# Mutating a minibinder against a Streptomyces cupin

The target is a cupin domain-containing protein from Streptomyces.

Target sequence: MTASADGPAARARRAAGPVRKFGRPLAEGVTLNDLVLPRAIGKDMPFTLNTAVVEAGAELPLHSHPQHEIWVVSTGRGVLVRGEETFPIGEGDVVLFESGIEHHLTNTGADELRLVSVYWGDTC

Starting binder, 64 residues: MTKSEALERLFEFLRLFVQAQDESLGDIDARFKALAKKAKSGEPFSEEDLAQLRKDVRRLFDID

Predicted complex (target, then binder):
Amino acid sequence: MTASADGPAARARRAAGPVRKFGRPLAEGVTLNDLVLPRAIGKDMPFTLNTAVVEAGAELPLHSHPQHEIWVVSTGRGVLVRGEETFPIGEGDVVLFESGIEHHLTNTGADELRLVSVYWGDTC
Amino acid sequence: MTKSEALERLFEFLRLFVQAQDESLGDIDARFKALAKKAKSGEPFSEEDLAQLRKDVRRLFDID
Repeated sequence: MTASADGPAARARRAAGPVRKFGRPLAEGVTLNDLVLPRAIGKDMPFTLNTAVVEAGAELPLHSHPQHEIWVVSTGRGVLVRGEETFPIGEGDVVLFESGIEHHLTNTGADELRLVSVYWGDTC
Repeated sequence: MTKSEALERLFEFLRLFVQAQDESLGDIDARFKALAKKAKSGEPFSEEDLAQLRKDVRRLFDID
């Protein structure tokens, strides 16, 4: 019997078929795309990925959650309220949301605002 | 958790995602490793780092 050299990483690579996107409306003018790896890989990942598309003039509503979250802004610009801070964000910005911090994003640009969201921590 | 630790964690998670997909993304994996190292040290990301990150994110997540 030949011992398998497979570890979690090798098995994950073999099972990693195409990433699936499931677009769903979050609010008026805001679409999330849940990024799902094949089930075996997705269960082993210590984080959740989404992309978000915020149409010009739309808002990602104020909310909070126990997970830590980071955004990478890939396209566009907007104004972010994070806790008691308000500041602009744009392409290439990396923004941290610690557990429980409220946040609200408004797309103040003329084009779509797109970002990648990674979050982790307390999950159901 | 500090900002540095959170940023390091981000790029470690992105590397896991990249490694789970395809060996052909090794260049992206290496760049995320470098960004994780900068994040750990507190070194700021250069404009070139951010420009490349935008390209890598668009390529990795199929964003136009």

All structures and outcomes here come from computer prediction, and none has been confirmed by experiment.

## K3M and I63M

Q: Binder K3 grazes target L96, and binder I63 grazes target R114. Can K3M with I63M be regarded as beneficial?

A: No, the pair is predicted to be inconsequential, so the starting binder remains the working design. M3 packs against target L96, while M63 finds no lasting partner.

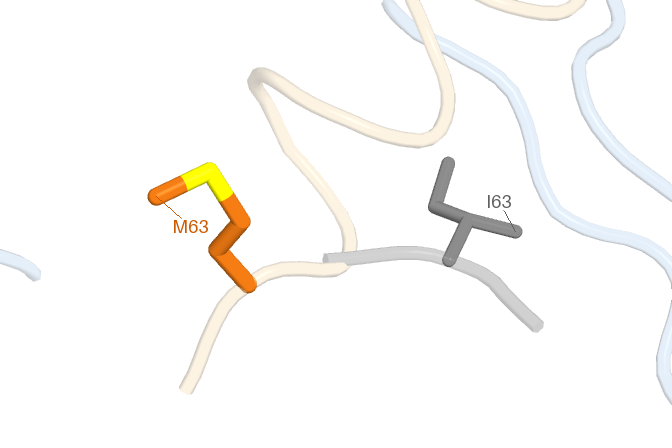
I63M, with the old binder overlaid on the new pose and no target residue near enough to draw; close-ups show old side chains gray, new ones orange and target residues blue. Each close-up shows one of several predicted models, with close polar atoms joined by dashes; the text follows the consensus of the predictions, so the two can differ.

## R9S, L16Q and D62E

Q: Binder R9 rests on target W120, L16 on target P46 and F47, and D62 just reaches target K21. How would you characterise binding after R9S, L16Q and D62E?

A: Predicted binding is severely impaired, and the variant is dropped. It cannot be placed reliably on the target. Lost packing against the aromatic rings may contribute, but no mutation can be singled out.

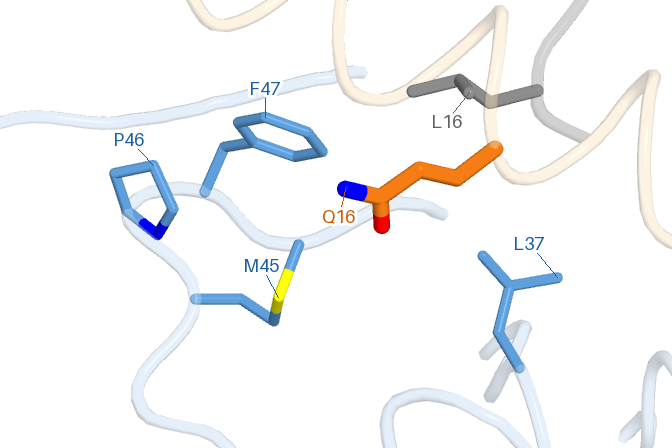
L16Q beside target L37, M45, P46 and F47.

## L16K and F17M

Q: Next to binder L16, F17 packs against target V19, L37, F47 and L49. Suppose L16K and F17M were introduced: what would happen?

A: Binding is predicted to weaken greatly, so neither is kept. No dependable binding mode emerges. Adding a charge and removing a ring probably suit this hydrophobic patch poorly.

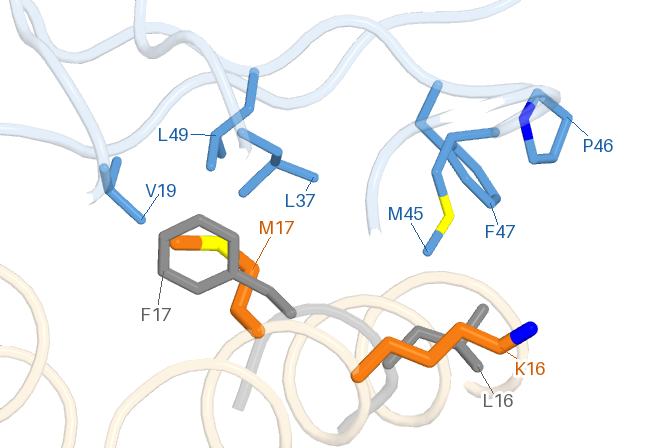
F17M and L16K near target V19, L37, P46, F47 and L49.

## L16M, F17R and R54D

Q: Binder L16 and F17 cover that same patch, while R54 lies against target E91. Do L16M, F17R and R54D reduce affinity?

A: Yes, predicted affinity falls steeply, and all three are discarded. The docking is uncertain. Arginine among hydrophobic residues and aspartate beside a glutamate are both plausible causes.

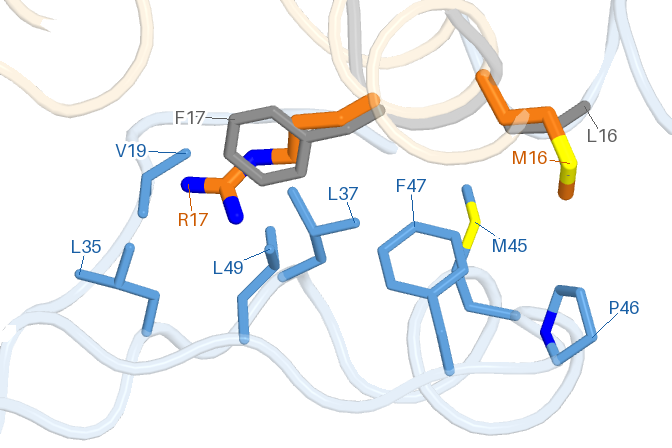
F17R and L16M overlaid on the earlier design's pose, near target V19, L37, F47 and L49.

## E12S and L50K

Q: Binder E12 has no stable target contact, and L50 only brushes target G92. Do E12S and L50K make a stronger binder or a weaker one?

A: A stronger one, by prediction, and it becomes the working design. K50 packs against target G92 and forms a salt bridge with D93, while S12 remains unengaged. The charge pair is a likely contributor, though it is not tested alone.

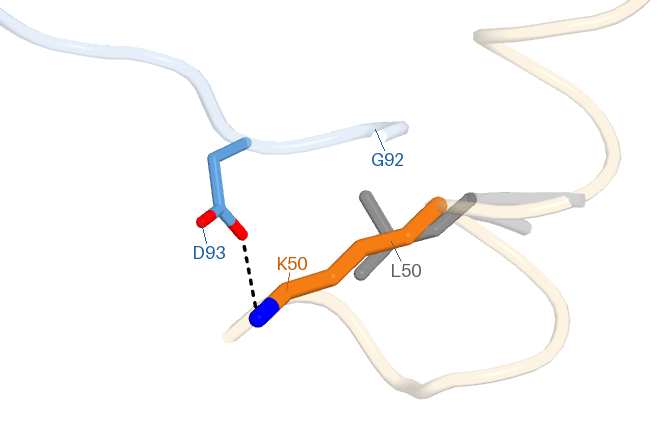
L50K with target G92 and D93.

## Q21E

Q: Binder Q21, at the end of helix 1, makes a backbone hydrogen bond with target R13. Is Q21E an improvement or a regression?

A: A predicted regression, so Q21 stays. E21 packs on target V19 in place of that bond. In this setting, the new charge may be poorly compensated.

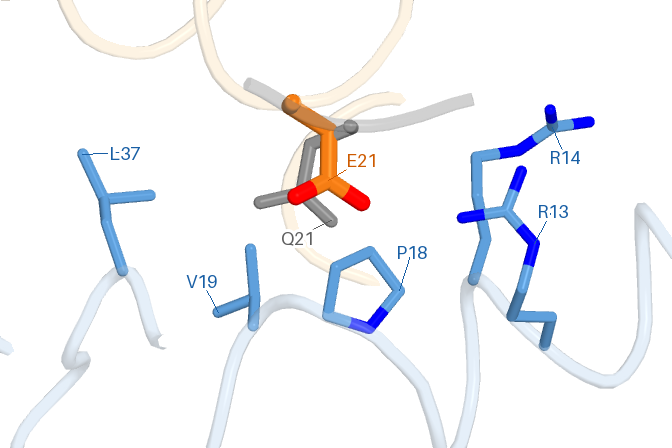
Q21E near target R13, R14, P18, V19 and L37.

## F13A, F17Y and Q21E

Q: Binder F13 contacts target P46, F47, V118 and W120; F17 now contacts target V19, L37 and L49; and Q21 bonds to target R13. Can F13A, F17Y and Q21E together be considered beneficial?

A: Yes, they are predicted to help, and all three are carried forward. A13 still touches target F47 and V118, Y17 meets target V19, L35 and L49, and binder E21 forms a salt bridge with target K21. Binder A6 gains target W120 and binder R9 gains target M45 and P46, although the K50 salt bridge is lost.

The smaller residue at 13 may let helix 1 settle differently. No mutation earns sole credit, but a change that hurts alone, Q21E, can evidently belong to a favorable combination.

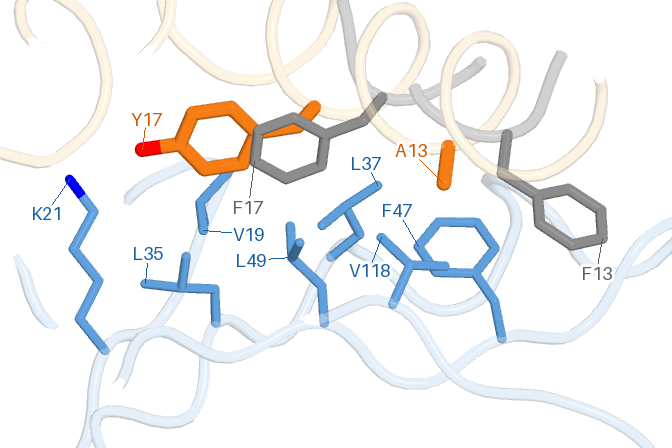
F17Y and F13A among target V19, L35, F47, L49 and V118.

## R54A

Q: Binder R54, in helix 3, now forms a salt bridge with target E91. How would you characterise the outcome of R54A?

A: Predicted binding improves, and A54 joins the working design. It packs against target S74 and E91, and binder K50 regains its bridge to target D93. A small, neutral side chain may fit this spot well enough to outweigh the lost charge pair.

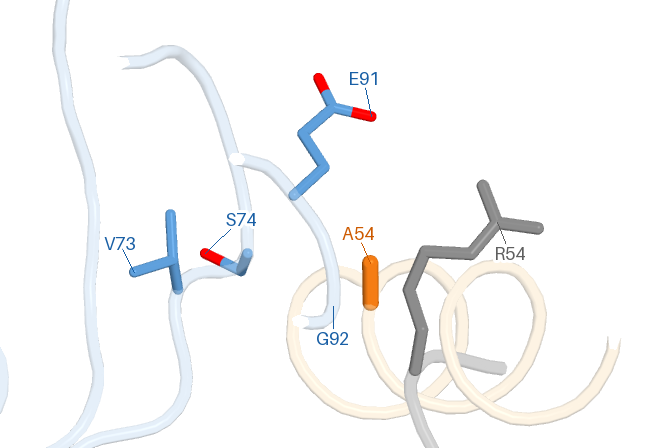
R54A beside target V73, S74, E91 and G92.

## L10Y

Q: Binder L10 sits on target I70, V72 and V118, all in strands. If L10Y were introduced, what would happen to binding?

A: It is predicted to weaken sharply, so leucine stays. Y10 touches the same residues, but binder L16 loses target F47, binder E21 loses target V19, and binder V57 loses target V72. The larger, hydroxyl-bearing ring probably fits badly and shifts the surrounding packing.

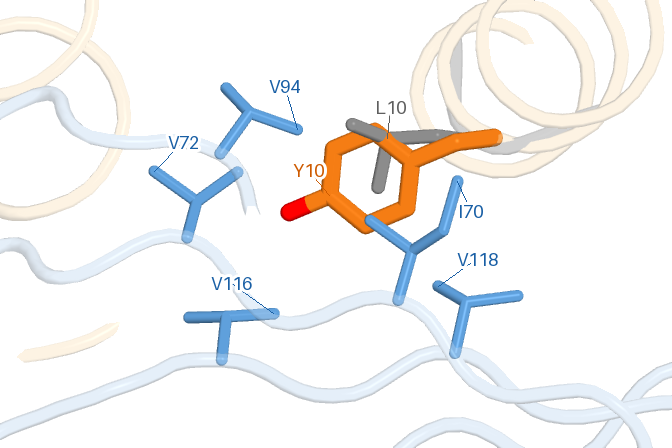
L10Y against target I70, V72, V94, V116 and V118.

## L16V and F61Q

Q: Binder L16 now touches target I41 and F47, and F61 touches target L35, T51 and V116. Do L16V and F61Q reduce affinity?

A: Yes, computed affinity decreases, and the pair is rejected. V16 contacts target M45 and F47. Q61 packs on target R114 and V116 and makes hydrogen bonds with K21, S74 and L115. These bonds may not repay the hydrophobic bulk given up at the two positions.

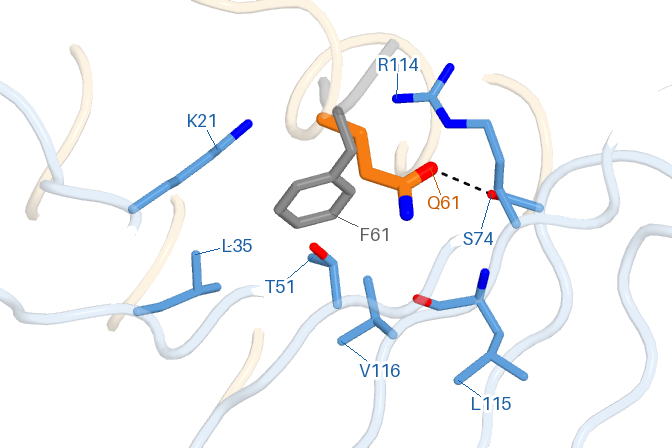
F61Q near target K21, L35, T51, S74, R114, L115 and V116.

## K3F and D22G

Q: Binder K3 makes glancing contact with target L96, and D22, in a loop, has no steady partner. Is the K3F, D22G variant a stronger binder than the working design, or a weaker one?

A: It is modelled as stronger, and both mutations are adopted. F3 packs on target V94, and binder I63 settles against target R114, while G22 stays unengaged. The ring plausibly extends the hydrophobic contact, though glycine could also help by freeing the loop.

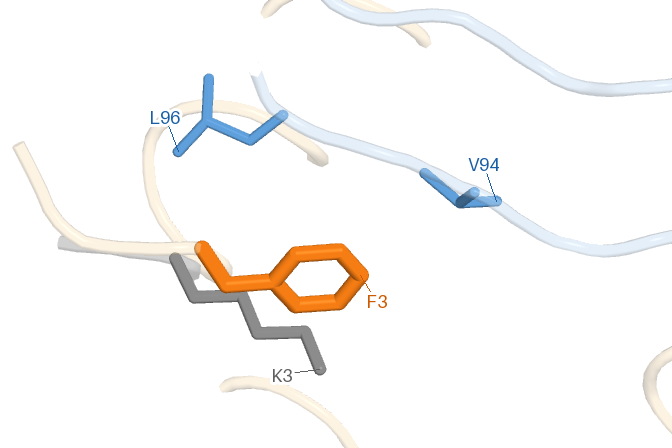
K3F with target V94 and L96.

## Q19E

Q: Binder Q19, in helix 1, has no lasting contact with the target. Is Q19E an improvement or a regression?

A: Neither; it is predicted to perform on par and is not kept. E19 also finds no partner, which probably explains the indifference.

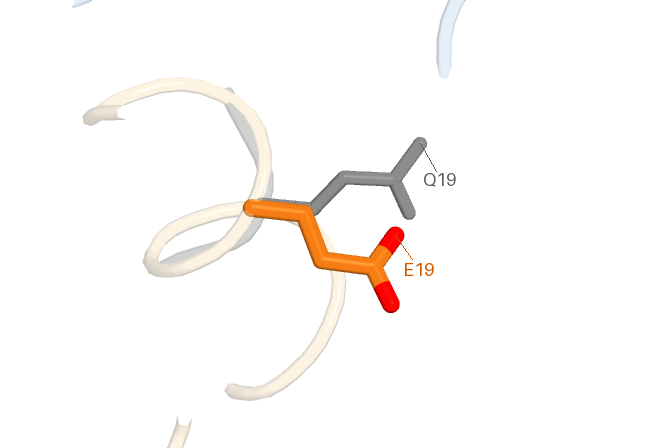
Q19E, with no target residue close enough to draw.

## Q19E and I63G

Q: Binder Q19 is unengaged, while I63 packs on target R114. Can Q19E with I63G be regarded as beneficial?

A: No, the predicted effect is negligible, and the working design stands. Neither new residue holds a target contact. Binder D62 forms a salt bridge with target R114 and binder F61 gains target L49, perhaps offsetting the lost packing.

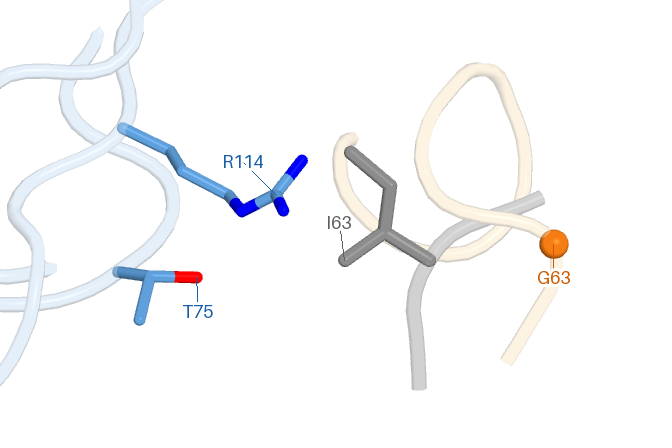
I63G near target T75 and R114.

## L14Y and D62F

Q: Binder L14 lightly touches target L49 and V116, and D62 has no stable contact. How does binding fare with L14Y and D62F?

A: Predicted binding is essentially unchanged, so neither is adopted. Y14 packs on target V116 and V118, and F62 on target T51, S74, R114, L115 and V116. However, binder L7 loses target V94 and binder L10 loses target V118, so the rings may just redistribute the packing.

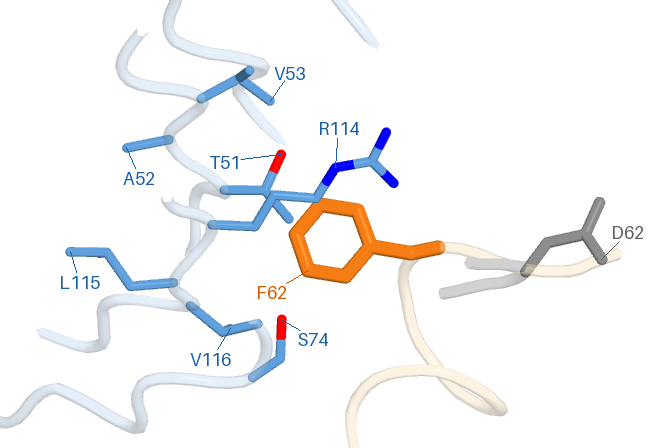
D62F among target T51, S74, R114, L115 and V116.

## V57T

Q: Binder V57, in helix 3, rests on target V72 and S74. Suppose V57T were introduced: what would follow?

A: Little change in binding is predicted, and valine stays. T57 contacts target S74 and V116. Threonine has nearly the shape of valine, and this partly polar site seems to tolerate its hydroxyl.

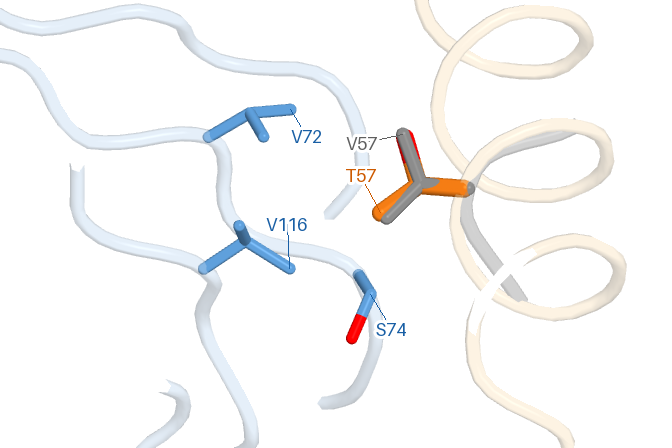
V57T with target V72, S74 and V116.

## L10K

Q: Binder L10 packs against target I70, V72 and V118. Does L10K reduce affinity?

A: Yes, predicted affinity drops drastically, and the mutation is rejected. No trustworthy pose is found. Lysine would probably bury a charge among hydrophobic side chains; taken with L10Y, this suggests the site is selective about both size and polarity.

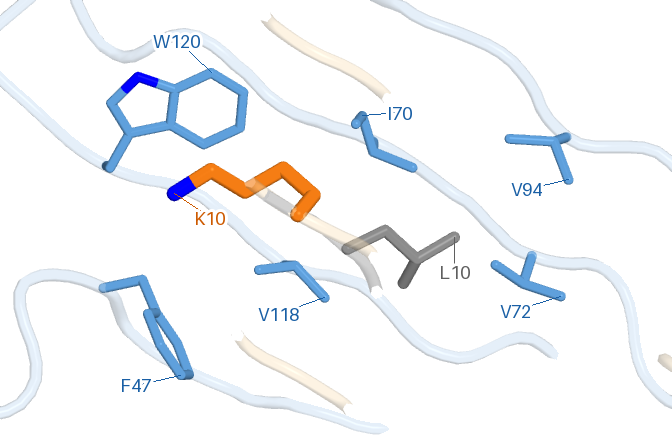
L10K near target F47, I70, V72, V94, V118 and W120.

## L10K and Q19E

Q: Binder L10 occupies that hydrophobic site, while Q19 has no steady partner. Do L10K and Q19E together give a stronger binder or a weaker one?

A: A far weaker one is predicted, and it is discarded. Again, the binder cannot be docked reliably. The single mutations point to L10K as the cause.

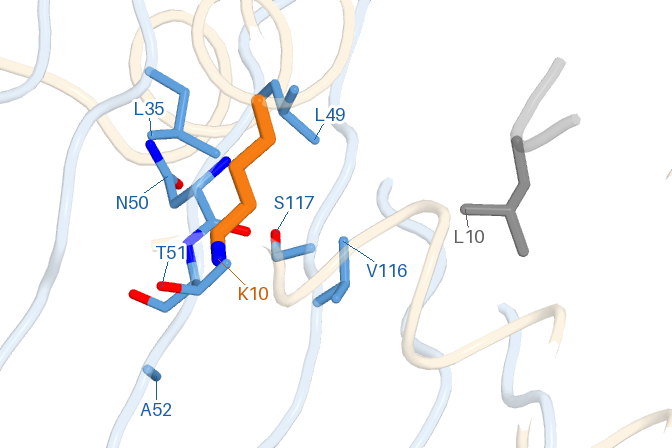
L10K overlaid on the earlier design's pose, with target L35, L49, T51 and V116.

## What the predictions favor

The best design is the working design reached with K3F and D22G, which also carries E12S, F13A, F17Y, Q21E, L50K and R54A. Its interface is modelled with confidence, and its predicted binding is far better than the starting binder's.

Final sequence: MTFSEALERLFSALRLYVQAEGESLGDIDARFKALAKKAKSGEPFSEEDKAQLAKDVRRLFDID

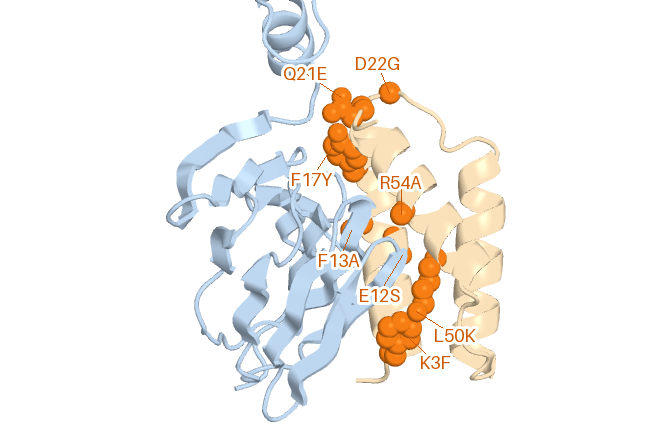
The final complex, with the target pale blue, the binder pale orange and side chains that differ from the start as orange spheres.

The predictions favor a hydrophobic face on helix 1. The clearest preference is for leucine at binder position 10, against target I70, V72 and V118. Leucine at 16 covers target I41 and F47, an aromatic ring at 17 meets target V19 and L49, and alanine suffices at 13. Phenylalanines at 3 and 61 cover target V94 and the L35, T51 and V116 patch, respectively. Evidence for these positions other than 10 comes from combined mutations.

Around that face, the models favor a small, neutral residue at binder position 54, with binder K50 paired to target D93 and binder E21 to target K21, the latter only alongside F13A and F17Y. Binder positions 19, 57 and 63 tolerate the changes tried.

The predictions argue against charge or a bulky ring at position 10 and, less directly, against charged or polar replacements for L16, F61 or the ring at 17.